Target: DUF3106 domain-containing protein from unclassified Xanthomonadaceae; the sequence may be one domain of it.

Target sequence: MHIKHTSLALLALLATPALAQSADNIQLRWEQLPHTQQELLIQPTRERWDQATPEQRQRMLARAQRWQAMTQEERARAHRGRERFEQLSPEEQQQMRALYQSTRHLTPTDRRHAIALYHAMRRMSPEARTALRQRWSQMSATEREAWVETHAPKRQHRPDRKHGH

Starting binder, a 74-residue minibinder: MSEKEKAKEVLAKAEAMFEMLEDIVKSMSPEETQELTALAKELASESSGGGKEEDEDEEEEEALELLEELLKKS

A model of the two together, with the target as the first chain:
């Protein structure tokens, strides 16, 4: 136990120049960082790529391409959104994951229908929602598709999801 | 699955989405909503379930993509 105190003092003595150097580097822009530090920061991503399956690699590339297409304002907003998500309670975060788990098996068509129903129900009284539930259960597949076409919000096509077979 | 069973399942998922949104966003400001939507756009993946052994980060990303769809105004 006491040997650890001696090791900490020795480490602190040896680390002083490195800490001062790191403090200077944290004020630099990316292009001003020494290449060795740039590589250090990139290395975890390189290892994740090398260990990823082809499907995971496809997702990594699609995410990078999407980020690249975002405006600076969109990127800044997304950064703040990460902080906001982390401020949700663990229970709220789990509710989001549970909803995804419950819907992951839906086909793209069924997911689109569910989203359209959701948006319509947001605008309805409880009585109108009850009427919609009864009507929806009586519709044919053709009638449901027609209903969705007139009630769905405009979809934003992401280049990655629509070709999933 | 029969068309009637599919219709009922789709409706049940829409109702679950309705309840989830009320639980999560009932006190969110419009700014907070926009910030979560921007995060979801950054995290959107090409296909769900691409990895056989998805970790919590991938499930978080898929859940955020669903949230973005639910927060659209029209």
């Amino acid at each position: 136990m006491h040997i650890k105190h001696t090791s900490l003092a020795l480490l602190a003595l040896l680390a002083t120049p490195a800490l001062a150097q790191s403090a200077d580097n944290i004020q630099l822009r990316w292009e001003q960082l020494p290449h060795t530090q740039q590589e250090l920061l990139i290395q975890p991503t390189r290892e994740r790529w090398d260990q990823a399956t082809p499907e995971q690699r496809q997702r990594m590339l699609a995410r990078a391409q999407r980020w690249q297409a975002m405006t600076q304002e969109e990127r800044a907003r997304a950064h703040r959104g990460r902080e906001r998500f982390e401020q949700l309670s663990p229970e709220e975060q789990q509710q989001m994951r549970a909803l995804y788990q419950s819907t992951r098996h839906l086909t793209p068509t069924d997911r689109r229908h569910a989203i359209a129903l959701y948006h319509a129900m947001r605008r309805m009284s409880p009585e109108a929602r009850t009427a919609l539930r009864q009507r929806w259960s009586q519709m044919s597949a053709t009638e449901r598709e027609a209903w969705v076409e007139t009630h769905a919000p405009k979809r934003q096509h992401r280049p990655d999801r629509k070709h999933g077979h | 699955m029969s068309e009637k069973e599919k219709a009922k399942e789709v409706l049940a998922k829409a109702e679950a989405m309705f309840e989830m949104l009320e639980d999560i966003v009932k006190s969110m400001s419009p700014e907070e909503t926009q910030e979560l939507t921007a995060l979801a756009k950054e995290l959107a993946s090409e296909s769900s379930g691409g990895g056989k052994e998805e970790d919590e980060d991938e499930e978080e990303e898929e859940a955020l993509e669903l949230l973005e769809e639910l927060l659209k105004k029209s």

Both the complexes described here and the verdicts on binding were computed from models of target and binder together; none of it was measured.

## Mutant 1: E15L, E42D, A63G

Now, when it comes to E15L, E42D and A63G together, predicted binding to the target got worse. In the starting design, binder E15 on helix 1 lay against target M121 and formed a salt bridge with R133. E42 on helix 2 packed against W67, M70 and A78, and A63 on helix 3 touched M96. The mutant's placement was too uncertain to read new contacts from. Leucine cannot pair with R133, which may have contributed, but the three mutations were not separated. The start remained the best design so far.

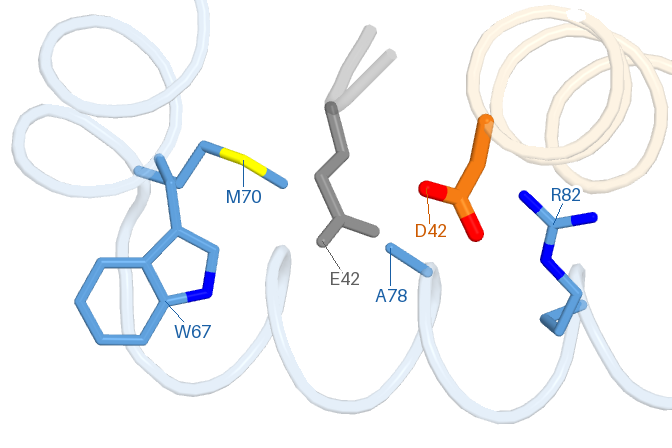
E42D, with the old side chain in gray, the new one in orange and target residues W67, M70, A78 and R82 in blue; the mutant is laid onto the earlier design's pose. These views use one predicted model apiece and draw its polar contacts as dashes; the discussion ignores those that don't recur across predictions.

## Mutant 2: A38L

With A38L in place, the binder was predicted to underperform the best design so far. A38, on helix 2, rested against target R77 and A78. Leucine is considerably larger, and a likely reason for the loss is that this close contact had little room for the extra bulk. No reliable pose emerged for the mutant, so that remains an inference. The starting design was kept.

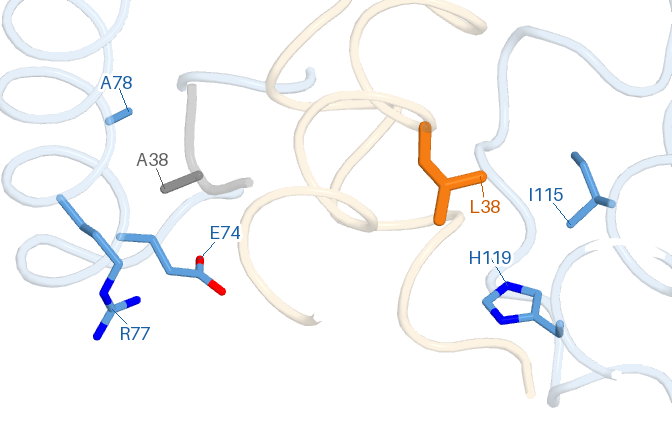
A38L laid onto the earlier design's pose, with target residues E74, R77, A78, I115 and H119.

## Mutant 3: E35T

Probably, E35T left the binder binding the target less tightly. On helix 2, E35 packed against R77 and R80 and formed salt bridges with R80 and R84. Threonine is shorter and uncharged, so it could not replace those ionic contacts with the target's arginines, and this probably explains the result. The model gave no trustworthy view of what threonine touched instead. The start still stood as the best design so far.

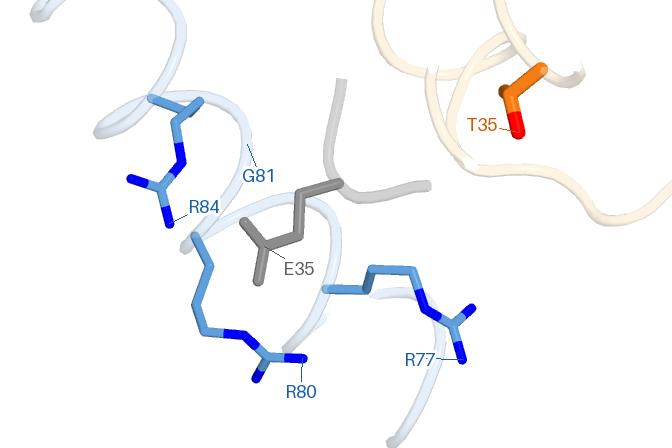
E35T laid onto the earlier design's pose, with target residues R77, R80, G81 and R84.

## Mutant 4: M17L

Carrying M17L, the binder was probably weaker than the best design so far. M17, on helix 1, packed against target L99, A114, I115 and Y118, a largely nonpolar group. Leucine is also nonpolar, so lost hydrophobic character is not the obvious explanation. Its shorter, branched side chain may simply have filled the space less well, although the uncertain pose left this untested. The mutation was not carried forward.

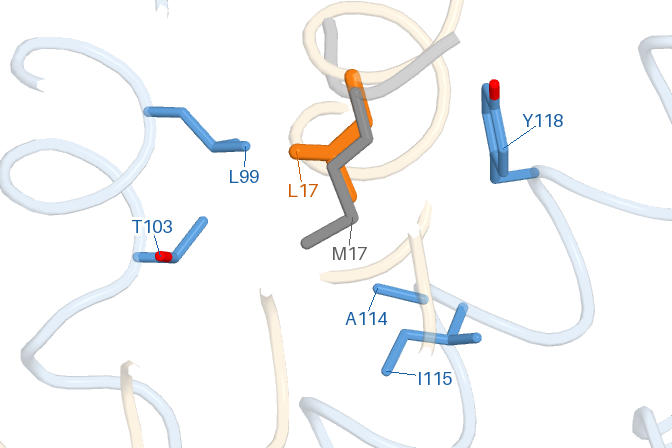
M17L beside target residues L99, T103, A114, I115 and Y118.

## Mutant 5: A44I, E46G, L66E

Now, when it comes to A44I, E46G and L66E combined, predicted binding to the target got worse. On helix 2, the backbone of A44 hydrogen-bonded to target R66, while E46 made only slight contact with Q58, A62 and R66. On helix 3, L66 packed against L99. Placing glutamate's charge beside that leucine is a plausible cost, but no mutation was tested alone and the new contacts could not be resolved. The best design so far was again the start.

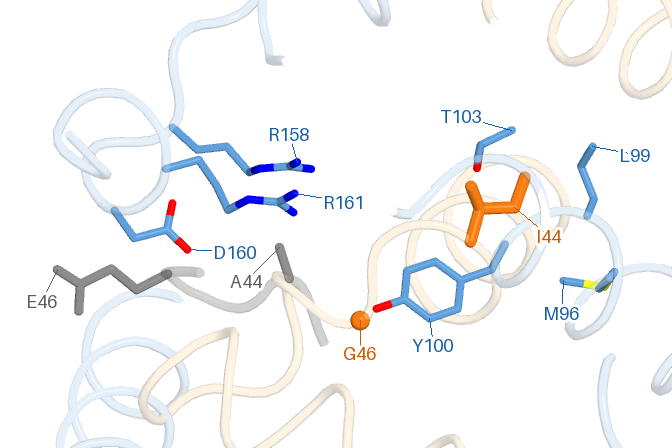
A44I and E46G laid onto the earlier design's pose, with target residues M96, L99, Y100, T103, R158, D160 and R161.

## Mutant 6: K6E, L11F, L66F

With K6E, L11F and L66F in place, the binder was predicted to match the best design so far. On helix 1, L11 had packed against R133; F11 reached L117, M121, L132, R133 and W136. On helix 3, L66 had met L99, whereas F66 also touched Y100, T103 and R111. K6, previously only grazing D110, became a glutamate close to that like-charged residue. The binder also shifted, losing contacts from E9 to L106 and from L36 to R84. Repulsion at D110 may have offset some of the aromatic gains. The start was retained.

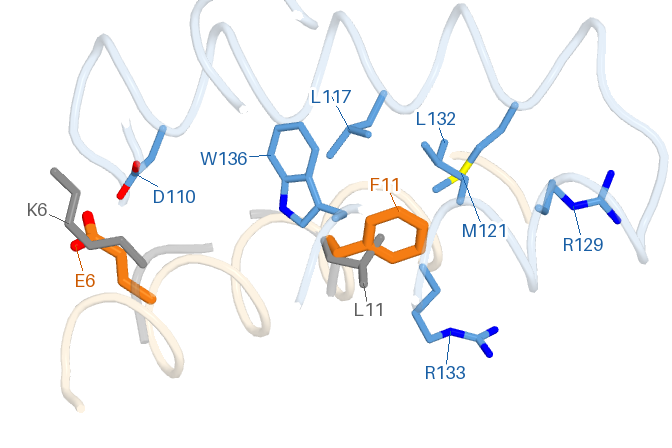
L11F and K6E near target residues D110, L117, M121, R129, L132, R133 and W136.

## Mutant 7: E15D, E59D, A63D

Probably, E15D, E59D and A63D together left the binder binding the target less tightly. E15 had its salt bridge with R133 and its packing against M121; on helix 3, E59 hydrogen-bonded to Q101 and A63 packed against M96. A63D would set a charge beside nonpolar M96, a reasonable suspect, but the trio cannot be untangled and the model did not settle on a dependable pose. The starting design carried on unchanged.

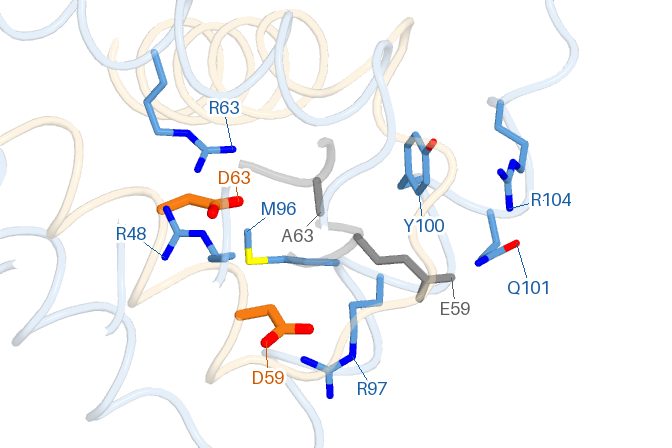
A63D and E59D laid onto the earlier design's pose, with target residues R48, R63, M96, R97, Y100, Q101 and R104.

## Mutant 8: Q34F

Carrying Q34F, the binder was probably weaker than the best design so far. Q34 sat on helix 2 and made only marginal contact with target R77. Phenylalanine replaced a polar side chain with a large aromatic one, but the mutant's position was unclear. The old contact was too slight to account for the loss, which is best left unexplained. The start stayed in place.

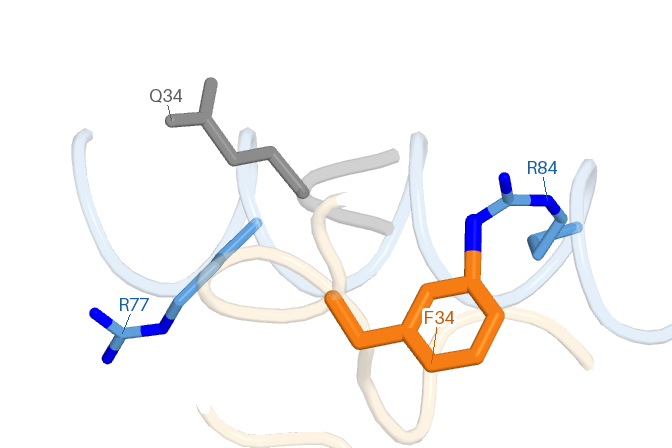
Q34F near target residues R77 and R84.

## Mutant 9: L21A, L39Y, A40F

Now, when it comes to L21A, L39Y and A40F combined, predicted binding to the target got far better. On helix 2, L39 had packed against G81 and R82; Y39 kept both and added F85. A40 had no steady target contact, whereas F40 packed against F85, M96, R97 and Y100. On helix 1, L21 gave up its packing against Y118, and A21 only brushed L99. The binder also shifted, with L11 gaining W136 and V10 losing H113 and A114. The new aromatic contacts probably helped, though no single mutation can claim the gain. This mutant became the best design so far.

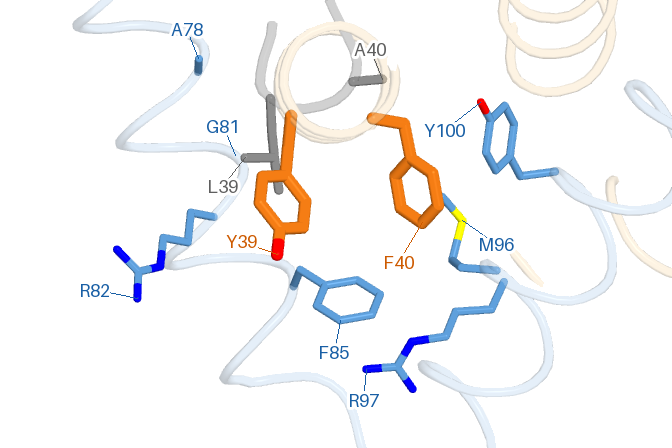
L39Y and A40F with target residues A78, G81, R82, F85, M96, R97 and Y100.

## Mutant 10: A12K, E15D, L66I

With A12K, E15D and L66I in place, the binder was predicted to fall far below the best design so far. Yet the contacts hardly changed. D15 kept the packing and salt bridge with R133, I66 still met T103, R111 and I115, and residue 12 had no steady target contact before or after. K4 lost Q138 and A63 lost R111, while the backbone of K72 gained a hydrogen bond to R122. These differences do not explain so large a drop. The L21A, L39Y, A40F design was kept.

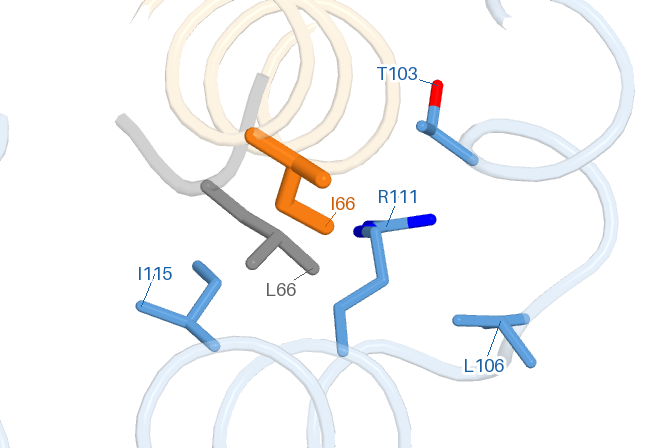
L66I with target residues T103, L106, R111 and I115.

## Mutant 11: K13L, E35D, E69D

Probably, K13L, E35D and E69D together left the binder binding the target less tightly. On helix 1, K13 had packed against L106; L13 touched L99, L106 and A114. D35 retained the packing on R77 and R80 but paired with R77 and R80 rather than R80 and R84. On helix 3, residue 69 made only light contact in either form. The pose shifted, and contacts from K4 to Q138, K8 to S137 and L11 to L117 disappeared. Those losses may have mattered, but the contacts do not single out a cause. The best design so far did not change.

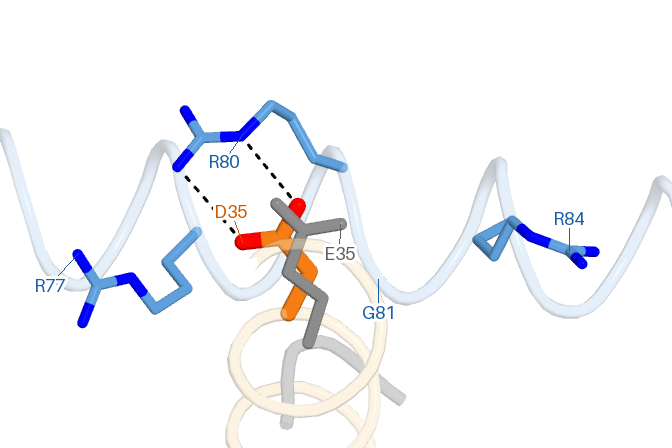
E35D with target residues R77, R80, G81 and R84.

## Mutant 12: E69D

Carrying E69D alone, the binder was probably no different from the best design so far. E69 had lightly touched I115, Y118, H119, R122 and P153. D69 packed against Y118, hydrogen-bonded to H119 and made a backbone hydrogen bond to Y118. Both side chains are acidic, which may be why the exchange was tolerated, but the apparently firmer contacts brought no predicted gain. The mutation was not adopted.

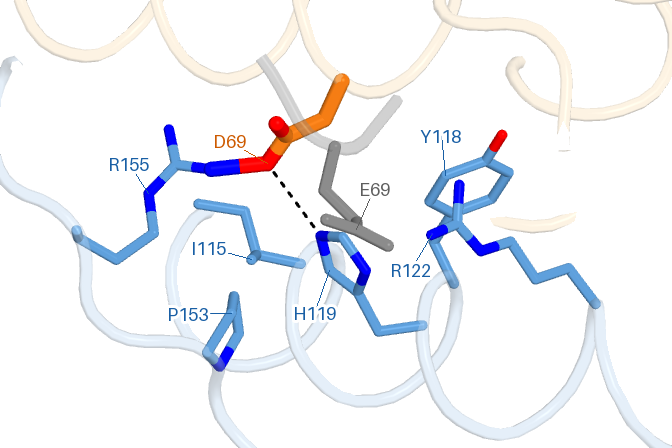
E69D with target residues I115, Y118, H119, R122, P153 and R155.

## Mutant 13: E3F, F18L, E68Y

Now, when it comes to E3F, F18L and E68Y combined, predicted binding to the target got far worse. On helix 1, E3 had a salt bridge with R144; F3 instead packed against M139, S140, A141 and R144. F18 had met L117 and Y118, while L18 met Y118, M121, R122 and R129. Residue 68 on helix 3 had no steady contact in either form. Losing the charge pairing at R144 may have contributed, but the pose also moved and the mutations were not isolated. The best design so far remained in use.

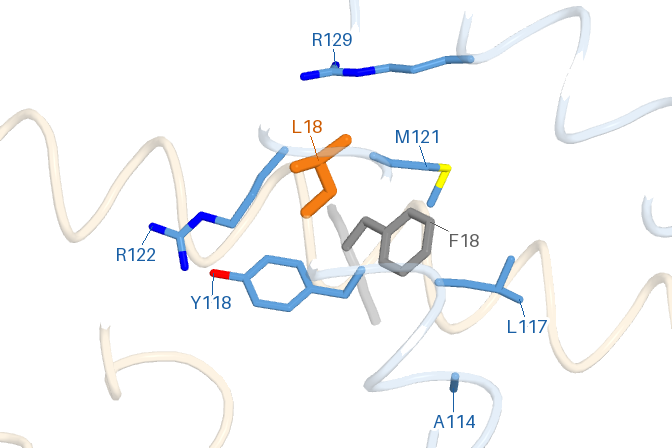
F18L with target residues A114, L117, Y118, M121, R122 and R129.

## Mutant 14: Q34N, E46D, L67K

With Q34N, E46D and L67K in place, the binder was predicted to do far worse than the best design so far. Q34 made slight contact with R77, E46 packed against and formed a salt bridge with R63, and L67 on helix 3 packed against L99 and Y100. Lysine would bring a charge to that mainly nonpolar contact, a plausible penalty. The combination and the unresolved pose prevent a firmer assignment. None of the three was carried forward.

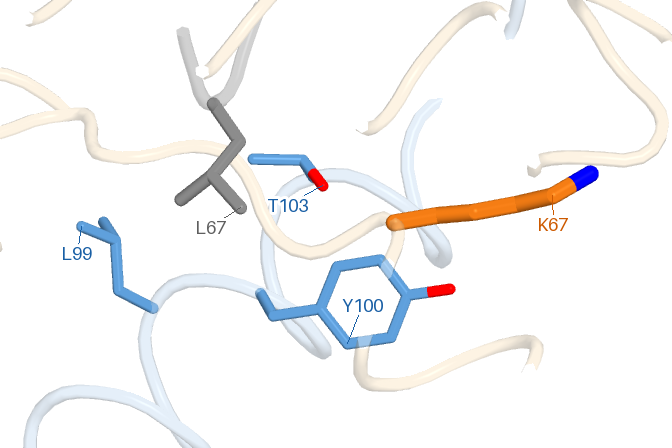
L67K laid onto the earlier design's pose, with target residues L99, Y100 and T103.

## Mutant 15: K13L

Probably, K13L alone left the binder binding the target more tightly. K13 had packed against L106; L13 packed against both S102 and L106. A nonpolar side chain probably suited L106 better than lysine with its charged end. The binder shifted too: V10 gained H113 and A114, and A14 gained Y118, while K4 lost Q138, K8 lost S137 and M17 lost S102. K13L joined L21A, L39Y and A40F in the new best design so far.

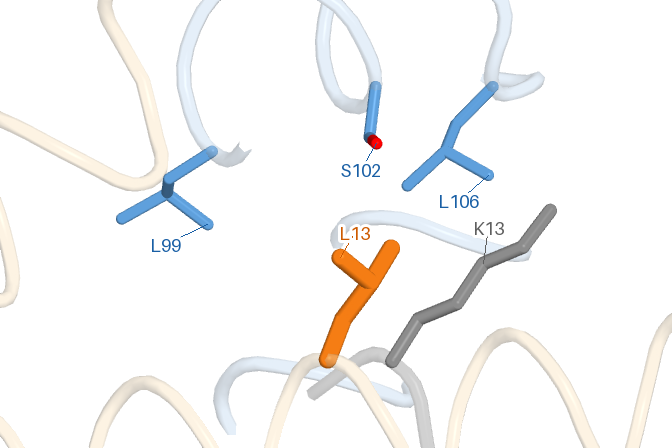
K13L with target residues L99, S102 and L106; the old binder is laid onto the new pose.

## Mutant 16: E35D, E59F, E69D

Carrying E35D, E59F and E69D, the binder was probably far weaker than the best design so far. D35 kept its packing on R77 and R80 and formed salt bridges with both. E59 had a salt bridge with R104, but F59 only skimmed Y100. E69 had packed against I115, Y118 and H119 and hydrogen-bonded to H119; D69 barely reached I115 and H119. Loss of the charge pairing at R104 is a plausible contributor, not an isolated cause. The K13L design was retained.

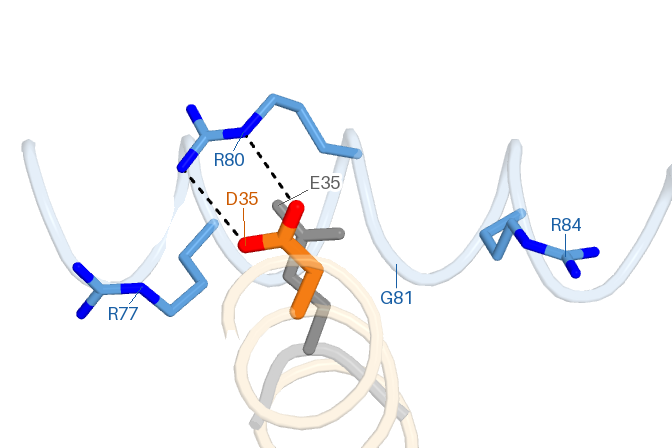
E35D, from the mutant also carrying E59F and E69D, with target residues R77, R80, G81 and R84.

## Mutant 17: E35D

Now, when it comes to E35D alone, predicted binding to the target stayed about where it was. E35 had packed against R77 and R80 with a salt bridge to R80; D35 kept the packing and paired with both arginines. Preserving the negative charge probably made the change tolerable. Elsewhere, M28 gained R84 and Q34 gained a hydrogen bond to R77, but S45 lost its backbone hydrogen bond and packing with R63. The mutation was not adopted.

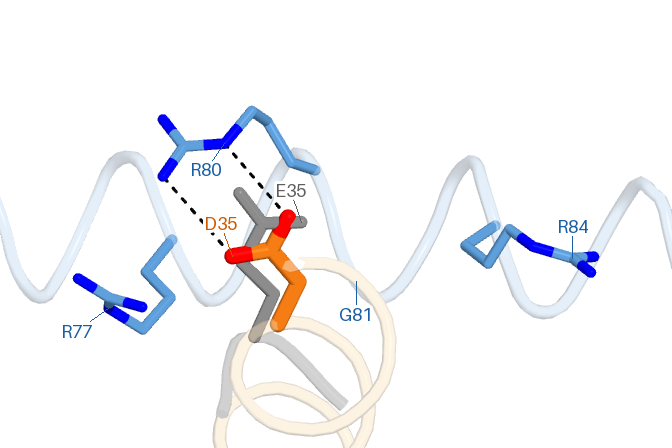
E35D as a single mutation, with target residues R77, R80, G81 and R84.

## The best design

The best design overall was the K13L mutant, which carries K13L, L21A, L39Y and A40F. It was predicted to bind far better than the start.

Final binder: MSEKEKAKEVLALAEAMFEMAEDIVKSMSPEETQELTAYFKELASESSGGGKEEDEDEEEEEALELLEELLKKS

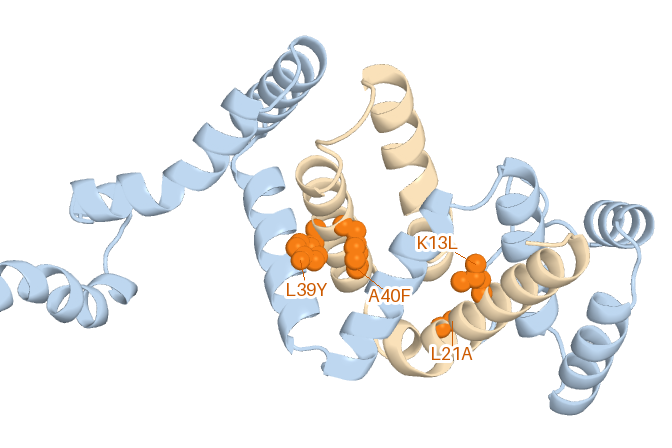
The whole final complex, with the target in pale blue, the binder in pale orange and the side chains that differ from the start as orange spheres.

## What this target wants from a binder

The predictions favor a binder that joins a nonpolar core to well-placed acidic side chains. On helix 1, L13 suits the surface around target L106, and M17 is best left as methionine, since even leucine was predicted to be worse. On helix 2, aromatic residues at 39 and 40 look promising around F85 and M96, although their benefit was seen only together with L21A. Position 38 should stay small, and Q34 should not become phenylalanine.

The target's arginines call for negative charge. Position 35 needs an acid facing R77 and R80: aspartate was tolerated alone, while threonine was not. E3, E15 and E59 also pair with arginines in the final model, at R144, R133 and R104, and are sensible to keep, though their replacements were tested only in combinations. At 69, aspartate matched glutamate when tested alone.

On helix 3, L66 and L67 face largely nonpolar surroundings, so charged replacements there look risky but were not isolated. Finally, mutations should not be assumed to add up: K13L helped alone, yet the mutant combining it with E35D and E69D was predicted to be worse.